The starting design is a 126-residue nanobody set against a DUF3297 family protein from Comamonas, or possibly one domain of it.

Target sequence: MTQPTERPALPDHLSIDPRSPHFVAAVFEHDVGIRFNGQERQDVEEYCVSEGWVKVPAGKTLDRKGRPLLMKLKGTVEAYYR

Starting nanobody: QVQLVESGGGSVQAGGSLRLSCAASGNTIIIAAMGWFRQAPGKEREGVAALNTKRGSTYYADSVKGRFTVSLDNAKNTVYLQMNSLKPEDTALYYCAAGLAFRSPEELSPSSYRYWGQGTQVTVSA

In silico complex, binder last:
Amino acid sequence: MTQPTERPALPDHLSIDPRSPHFVAAVFEHDVGIRFNGQERQDVEEYCVSEGWVKVPAGKTLDRKGRPLLMKLKGTVEAYYR
Amino acid sequence: QVQLVESGGGSVQAGGSLRLSCAASGNTIIIAAMGWFRQAPGKEREGVAALNTKRGSTYYADSVKGRFTVSLDNAKNTVYLQMNSLKPEDTALYYCAAGLAFRSPEELSPSSYRYWGQGTQVTVSA
Repeated sequence: MTQPTERPALPDHLSIDPRSPHFVAAVFEHDVGIRFNGQERQDVEEYCVSEGWVKVPAGKTLDRKGRPLLMKLKGTVEAYYR
Repeated sequence: QVQLVESGGGSVQAGGSLRLSCAASGNTIIIAAMGWFRQAPGKEREGVAALNTKRGSTYYADSVKGRFTVSLDNAKNTVYLQMNSLKPEDTALYYCAAGLAFRSPEELSPSSYRYWGQGTQVTVSA
């Protein structure tokens, strides 16, 4: 992939939820990956590198707005552009 | 928060062509992959073709390589599946699916996709 525009530095804390204060639209213009404890996850919805956690769906349970309920997993987090 | 609507299914004789469309709406910026899956009666849903919406890479099941082409329009909200040289074994309900950002998706695995359309039937007669 060739990107003619600058990619922003990946934030320490980032969420896919556009209503979150941690949503950064410019980042999502690019292909972003997450490793948790050295392994790629396919279910991450929010991460924080400095605090060392990711949030992932907690099964099939949804909140009252139709979003999955999330659980926090503590560990080593690496965010990167693919 | 993402809605997917498929269209373009139908009946065709073997050797024919169909073009499926999938329009995405809602919070589409977080979509990083779009894929086509199919399910025939008595079989598990299987990946057919997929595309990374940020990088443009495409992926195909071996059974459809050279016959099917997945593409995205410039608005990146509609994905297409051009199906040529159709065979009776291509008969199935075809689903569009969207995978989210942060994923390192295996683009042909159903487990990598969060949002799903209702499906559109493709029937190929001998």

Numbering runs sequentially along each chain, not by an antibody scheme. All structures and effects on binding here are computed, not measured in a laboratory.

In the binder's CDR1, N27, I29 and I30 cover target residues I16, P18, A25 and F28. CDR2 gathers around the target's D31. From CDR3, F102 nestles among target L14, I16, F28, V32, I34, V44, E45 and Y47, and hydrogen-bonds to V32, backbone to backbone. Each variant makes swaps in the template, the best design so far.

## Variant 1

Q: In CDR2, R55 forms a salt bridge with target D31 and hydrogen-bonds to the backbone of target R82. What does R55I do?

A: It gives a better predicted binder and becomes the template. I55 rests against both residues, and binder S104 gains a backbone hydrogen bond with target R41. Removing a positive charge beside R82 may help.

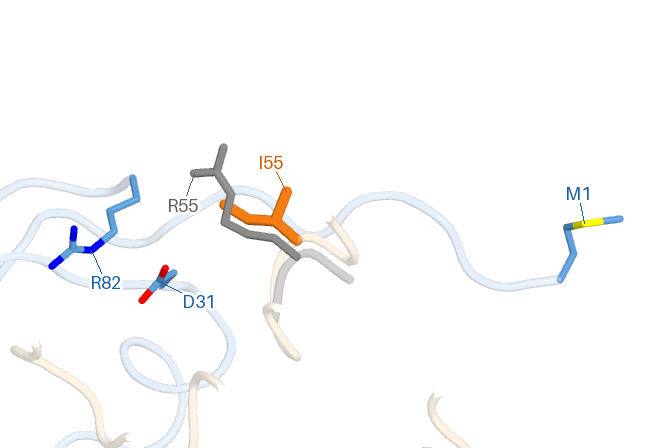
R55I near target D31 and R82, with the old side chain gray, the new one orange and target residues blue. The close-ups each come from a single predicted structure, whose polar contacts are dashed; the text follows the consensus of the predictions, so the two can differ.

## Variant 2

Q: CDR3's R114 pairs with target E45. How does R114Q fare?

A: It is predicted to bind worse. Glutamine hydrogen-bonds to the backbone of target Q42, which apparently cannot make up for the salt bridge. S104 also loses its bond to R41.

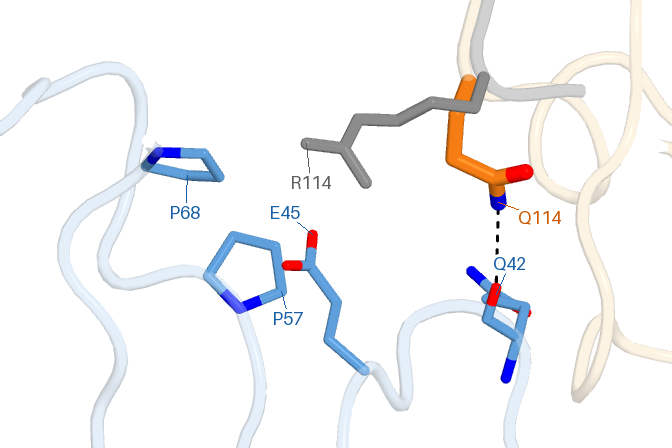
R114Q with target Q42, E45, P57 and P68.

## Variant 3

Q: I55 touches target D31 and R82, while binder T53 and P110 have no lasting contacts. What about T53R+I55S+P110A?

A: By the model, binding is less likely. None of the new residues settles against the target, and F102 and S104 lose their backbone bonds. The blame cannot be assigned to one swap.

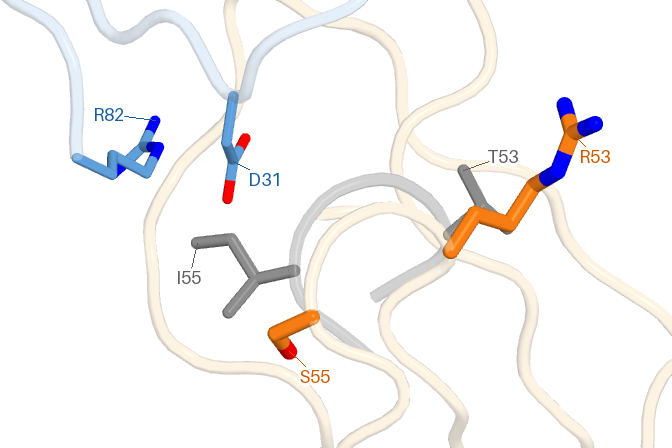
I55S and T53R with target D31 and R82.

## Variant 4

Q: F102 fills a largely hydrophobic pocket, while binder R103 now salt-bridges to target D31 and bonds to R82 through its backbone. What follows from F102W+R103Q?

A: This is a far poorer predicted binder, with no reliable placement. Tryptophan may be too bulky, and glutamine gives up the charge; either could matter.

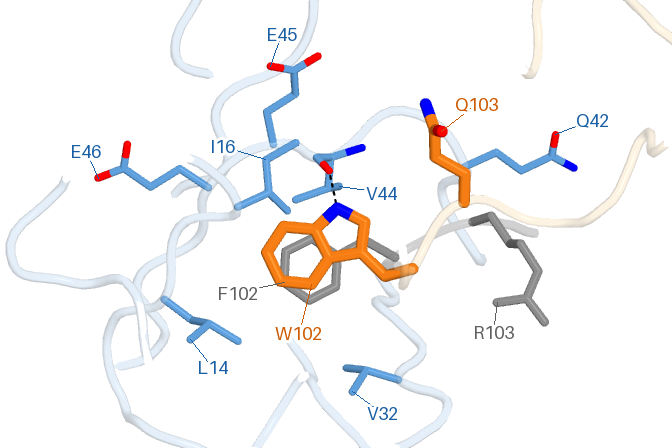
F102W and R103Q with target L14, I16, V32, Q42, V44 and E45.

## Variant 5

Q: F102W+R114L alters the pocket residue and the partner of target E45. What happens?

A: The variant is predicted to bind far worse, and its pose is uncertain. Suspicion falls on the recurring tryptophan, but both times a salt-bridging arginine goes too.

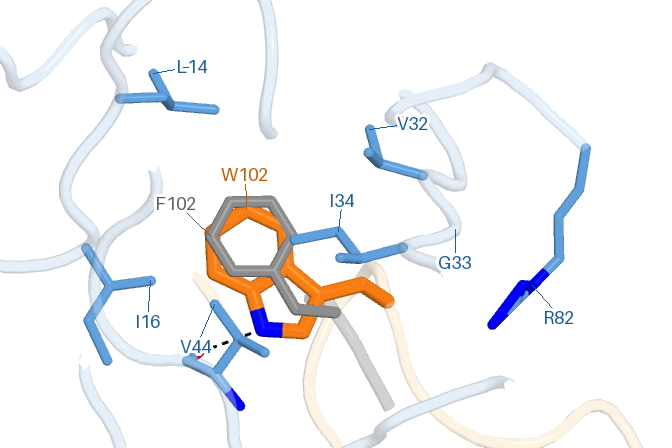
F102W among target L14, I16, V32, I34 and V44.

## Variant 6

Q: CDR1's N27 lies against target P18. What does N27I bring?

A: It is much less likely to bind, by the model, which cannot place it with confidence. The old contact does not explain this, though the loop may need a small or polar residue here.

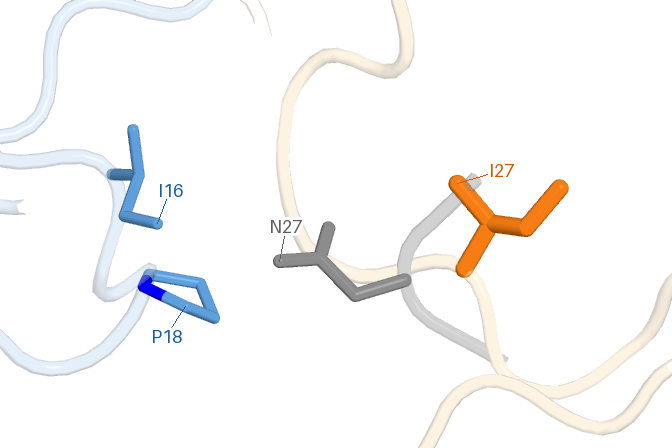
N27I laid onto the template's pose, beside target I16 and P18.

## Variant 7

Q: I55 meets target D31 and R82, and in CDR3, L100 grazes target I16 while A101 touches F28. What about I55F+L100E+A101L?

A: The result is a much poorer predicted binder with no dependable pose. Added bulk or a charge near hydrophobic I16 could be responsible, but the effects are entangled.

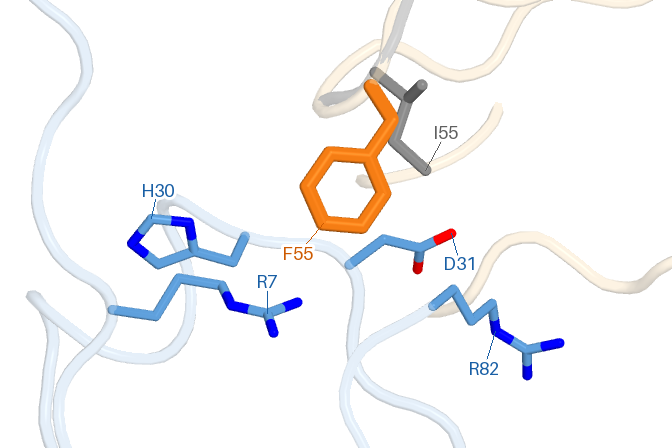
I55F laid onto the template's pose, near target H30, D31 and R82.

## Variant 8

Q: CDR1's I30 sits on target I16 and F28. How does I30M compare?

A: It is predicted to bind worse. Methionine meets target F23 instead, while N27 leaves P18 and I29 leaves A25. Although CDR3 picks up some contacts, the longer, unbranched side chain seems to unseat CDR1.

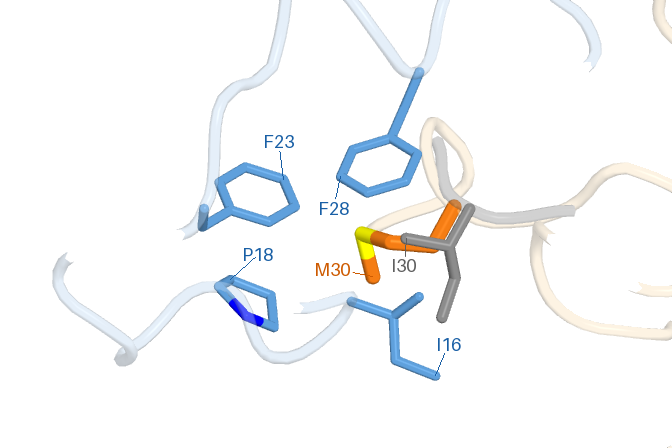
I30M with target I16, P18, F23 and F28.

## Variant 9

Q: R103 pairs with target D31, and its CDR3 neighbor S111 brushes target Q42. What comes of R103K+S111T?

A: The model finds this variant less likely to bind. K103 keeps the backbone bond to R82 but loses the salt bridge, T111 makes no lasting contact, and S104 releases R41. Arginine's reach may matter, though the swap is not isolated.

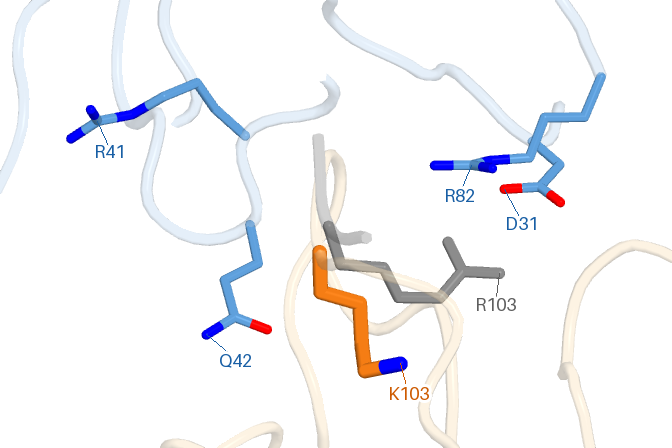
R103K with target D31, R41, Q42 and R82.

## Variant 10

Q: N27 touches target P18, and A101 touches target F28. What does N27T+A101S do?

A: Predicted binding is about the same, so the template stays. Both contacts survive, although I30 loses F28. Small polar residues seem tolerated. Threonine branches like isoleucine, so branching alone is unlikely to explain N27I.

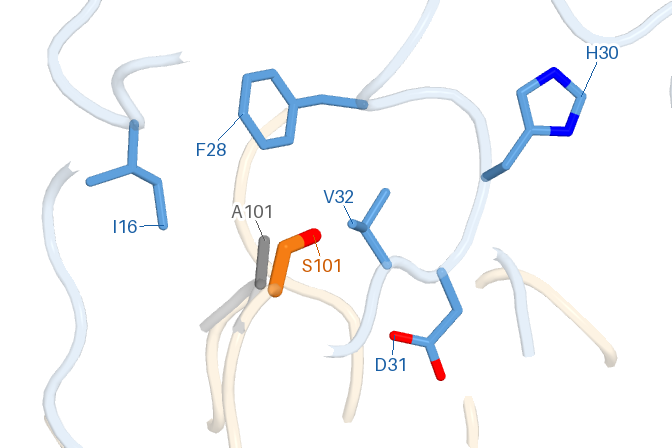
A101S with target I16, F28, H30, D31 and V32.

## Variant 11

Q: CDR2's K54 hydrogen-bonds to the backbone of target F28 and lies along E29, H30 and D31. What about K54N?

A: It is predicted to bind much worse, and no trustworthy pose emerges. Asparagine probably lacks the length and positive charge that suit this acidic stretch at a helix end.

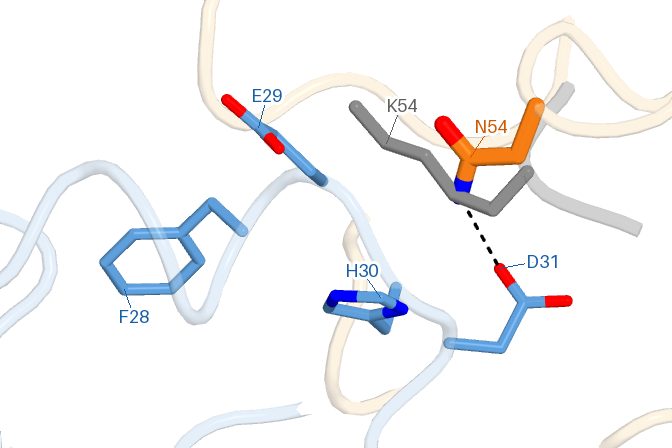
K54N with target F28, E29, H30 and D31.

## Variant 12

Q: I30 covers target I16 and F28, and K54 bonds to F28's backbone. How does I30L+K54R fare?

A: It is a far poorer predicted binder, with an unresolved placement. Hydrophobicity and charge are both preserved, so shape probably matters at one or both sites.

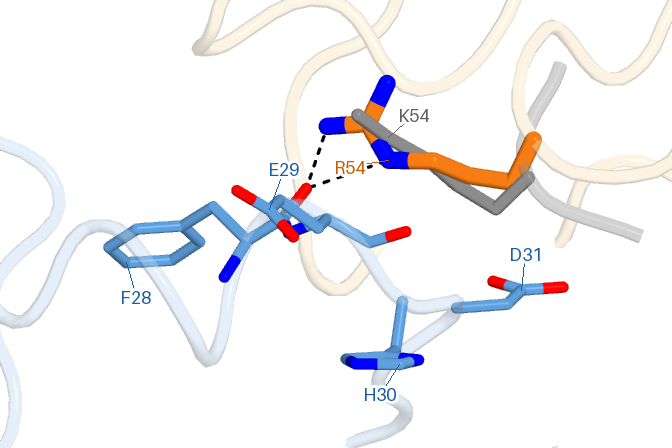
K54R with target F28, E29, H30 and D31.

## Variant 13

Q: R103 pairs with target D31, and S104 bonds to the backbone of target R41. What follows from R103E+S104Y?

A: Binding becomes far less likely, by the model, and the pose is unreliable. Glutamate could repel D31, and tyrosine could crowd the backbone pairing.

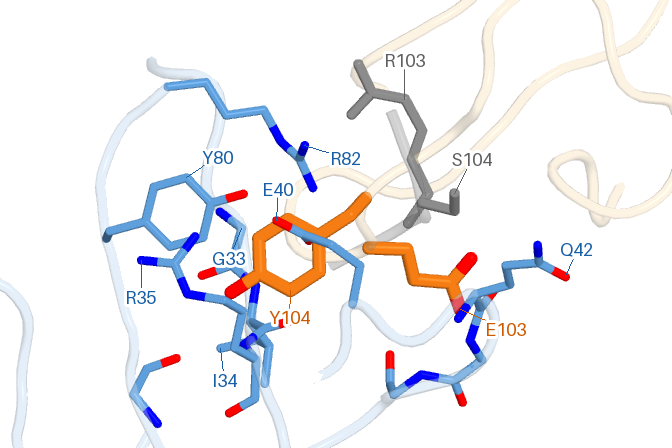
S104Y and R103E laid onto the template's pose, with target residues including E40, Q42 and R82.

## Variant 14

Q: CDR1's A32 only grazes target D31, while I55 rests on D31 and R82. What does A32L+I55D do?

A: This variant is predicted to bind worse. L32 presses on D31, D55 finds no steady partner, and R103's salt bridge and S104's backbone bond disappear. Crowding D31 or placing another acid nearby could each explain it.

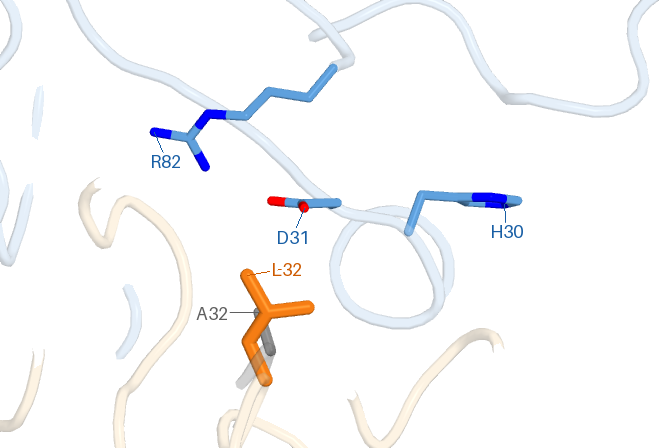
A32L with target H30, D31 and R82.

## Variant 15

Q: I30 contacts target I16 and F28, while CDR3's E106 has no regular partner. What about I30V+E106D?

A: The pair makes a better predicted binder and becomes the template. V30 keeps both contacts, and D106 stays free. Valine may fit more neatly, but the contacts do not explain the gain or say which swap earns it.

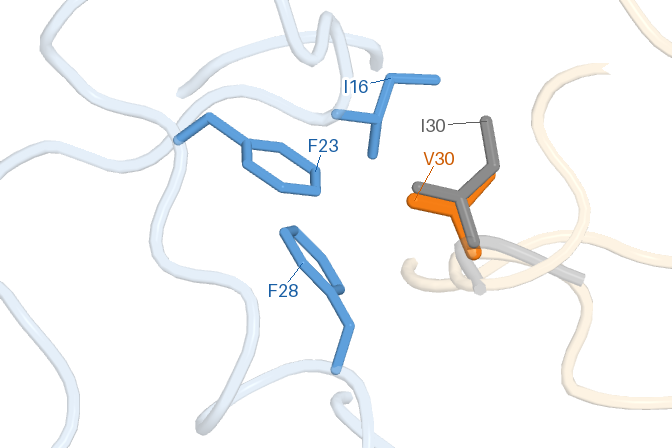
I30V with target I16, F23 and F28.

## Variant 16

Q: In this template, I55 only brushes target D31 and R82, S104 skims E40, R41, Q42 and R82, and P110 has no steady contact. What comes of I55S+S104A+P110A?

A: It is more likely to bind, by the model, and is carried forward. A104 rests on E40 and makes backbone hydrogen bonds with R41 and Q42, though binder P105 leaves E40. S55 and A110 stay free. Both also appear in variant 3, which hints that alanine helps here or T53R hurts there, but the templates differ too.

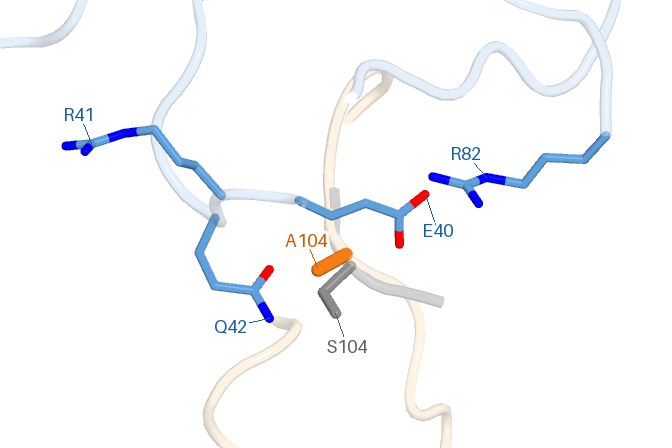
S104A with target E40, R41, Q42 and R82.

## The final design

Variant 16 is the best overall and a far better predicted binder than the start, with a confidently modelled interface. Relative to the start, it carries I30V+R55S+S104A+E106D+P110A.

Final nanobody: QVQLVESGGGSVQAGGSLRLSCAASGNTIVIAAMGWFRQAPGKEREGVAALNTKSGSTYYADSVKGRFTVSLDNAKNTVYLQMNSLKPEDTALYYCAAGLAFRAPDELSASSYRYWGQGTQVTVSA

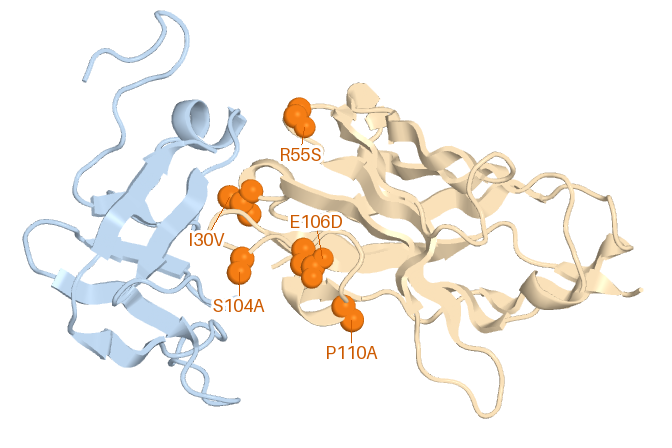
The final complex, with the target pale blue, the binder pale orange and side chains that differ from the start as orange spheres.

## What this target wants

The predictions favor phenylalanine at binder position 102, in the pocket lined by target L14, I16, F28, V32, I34 and V44. Beside it, they favor a compact, branched hydrophobic residue at 30, which joins I29 in covering target F23 and F28. Small residues suit 101 and 104, the latter lying close along the target's E40 to Q42. At 27, asparagine or threonine suits the spot by target P18.

The favored charges are specifically placed: binder K54 at target F28's backbone, R103 at D31 and R114 at E45. Binder N52 adds a hydrogen bond to D31, while position 55 needs neither a charge nor a steady contact.

The predictions argue against isoleucine at 27, methionine at 30, asparagine at 54 and glutamine at 114. With less certainty, because these swaps come in combinations, they also disfavor tryptophan at 102, bulk at 101 or 104, replacing R103, and acidic residues near target D31.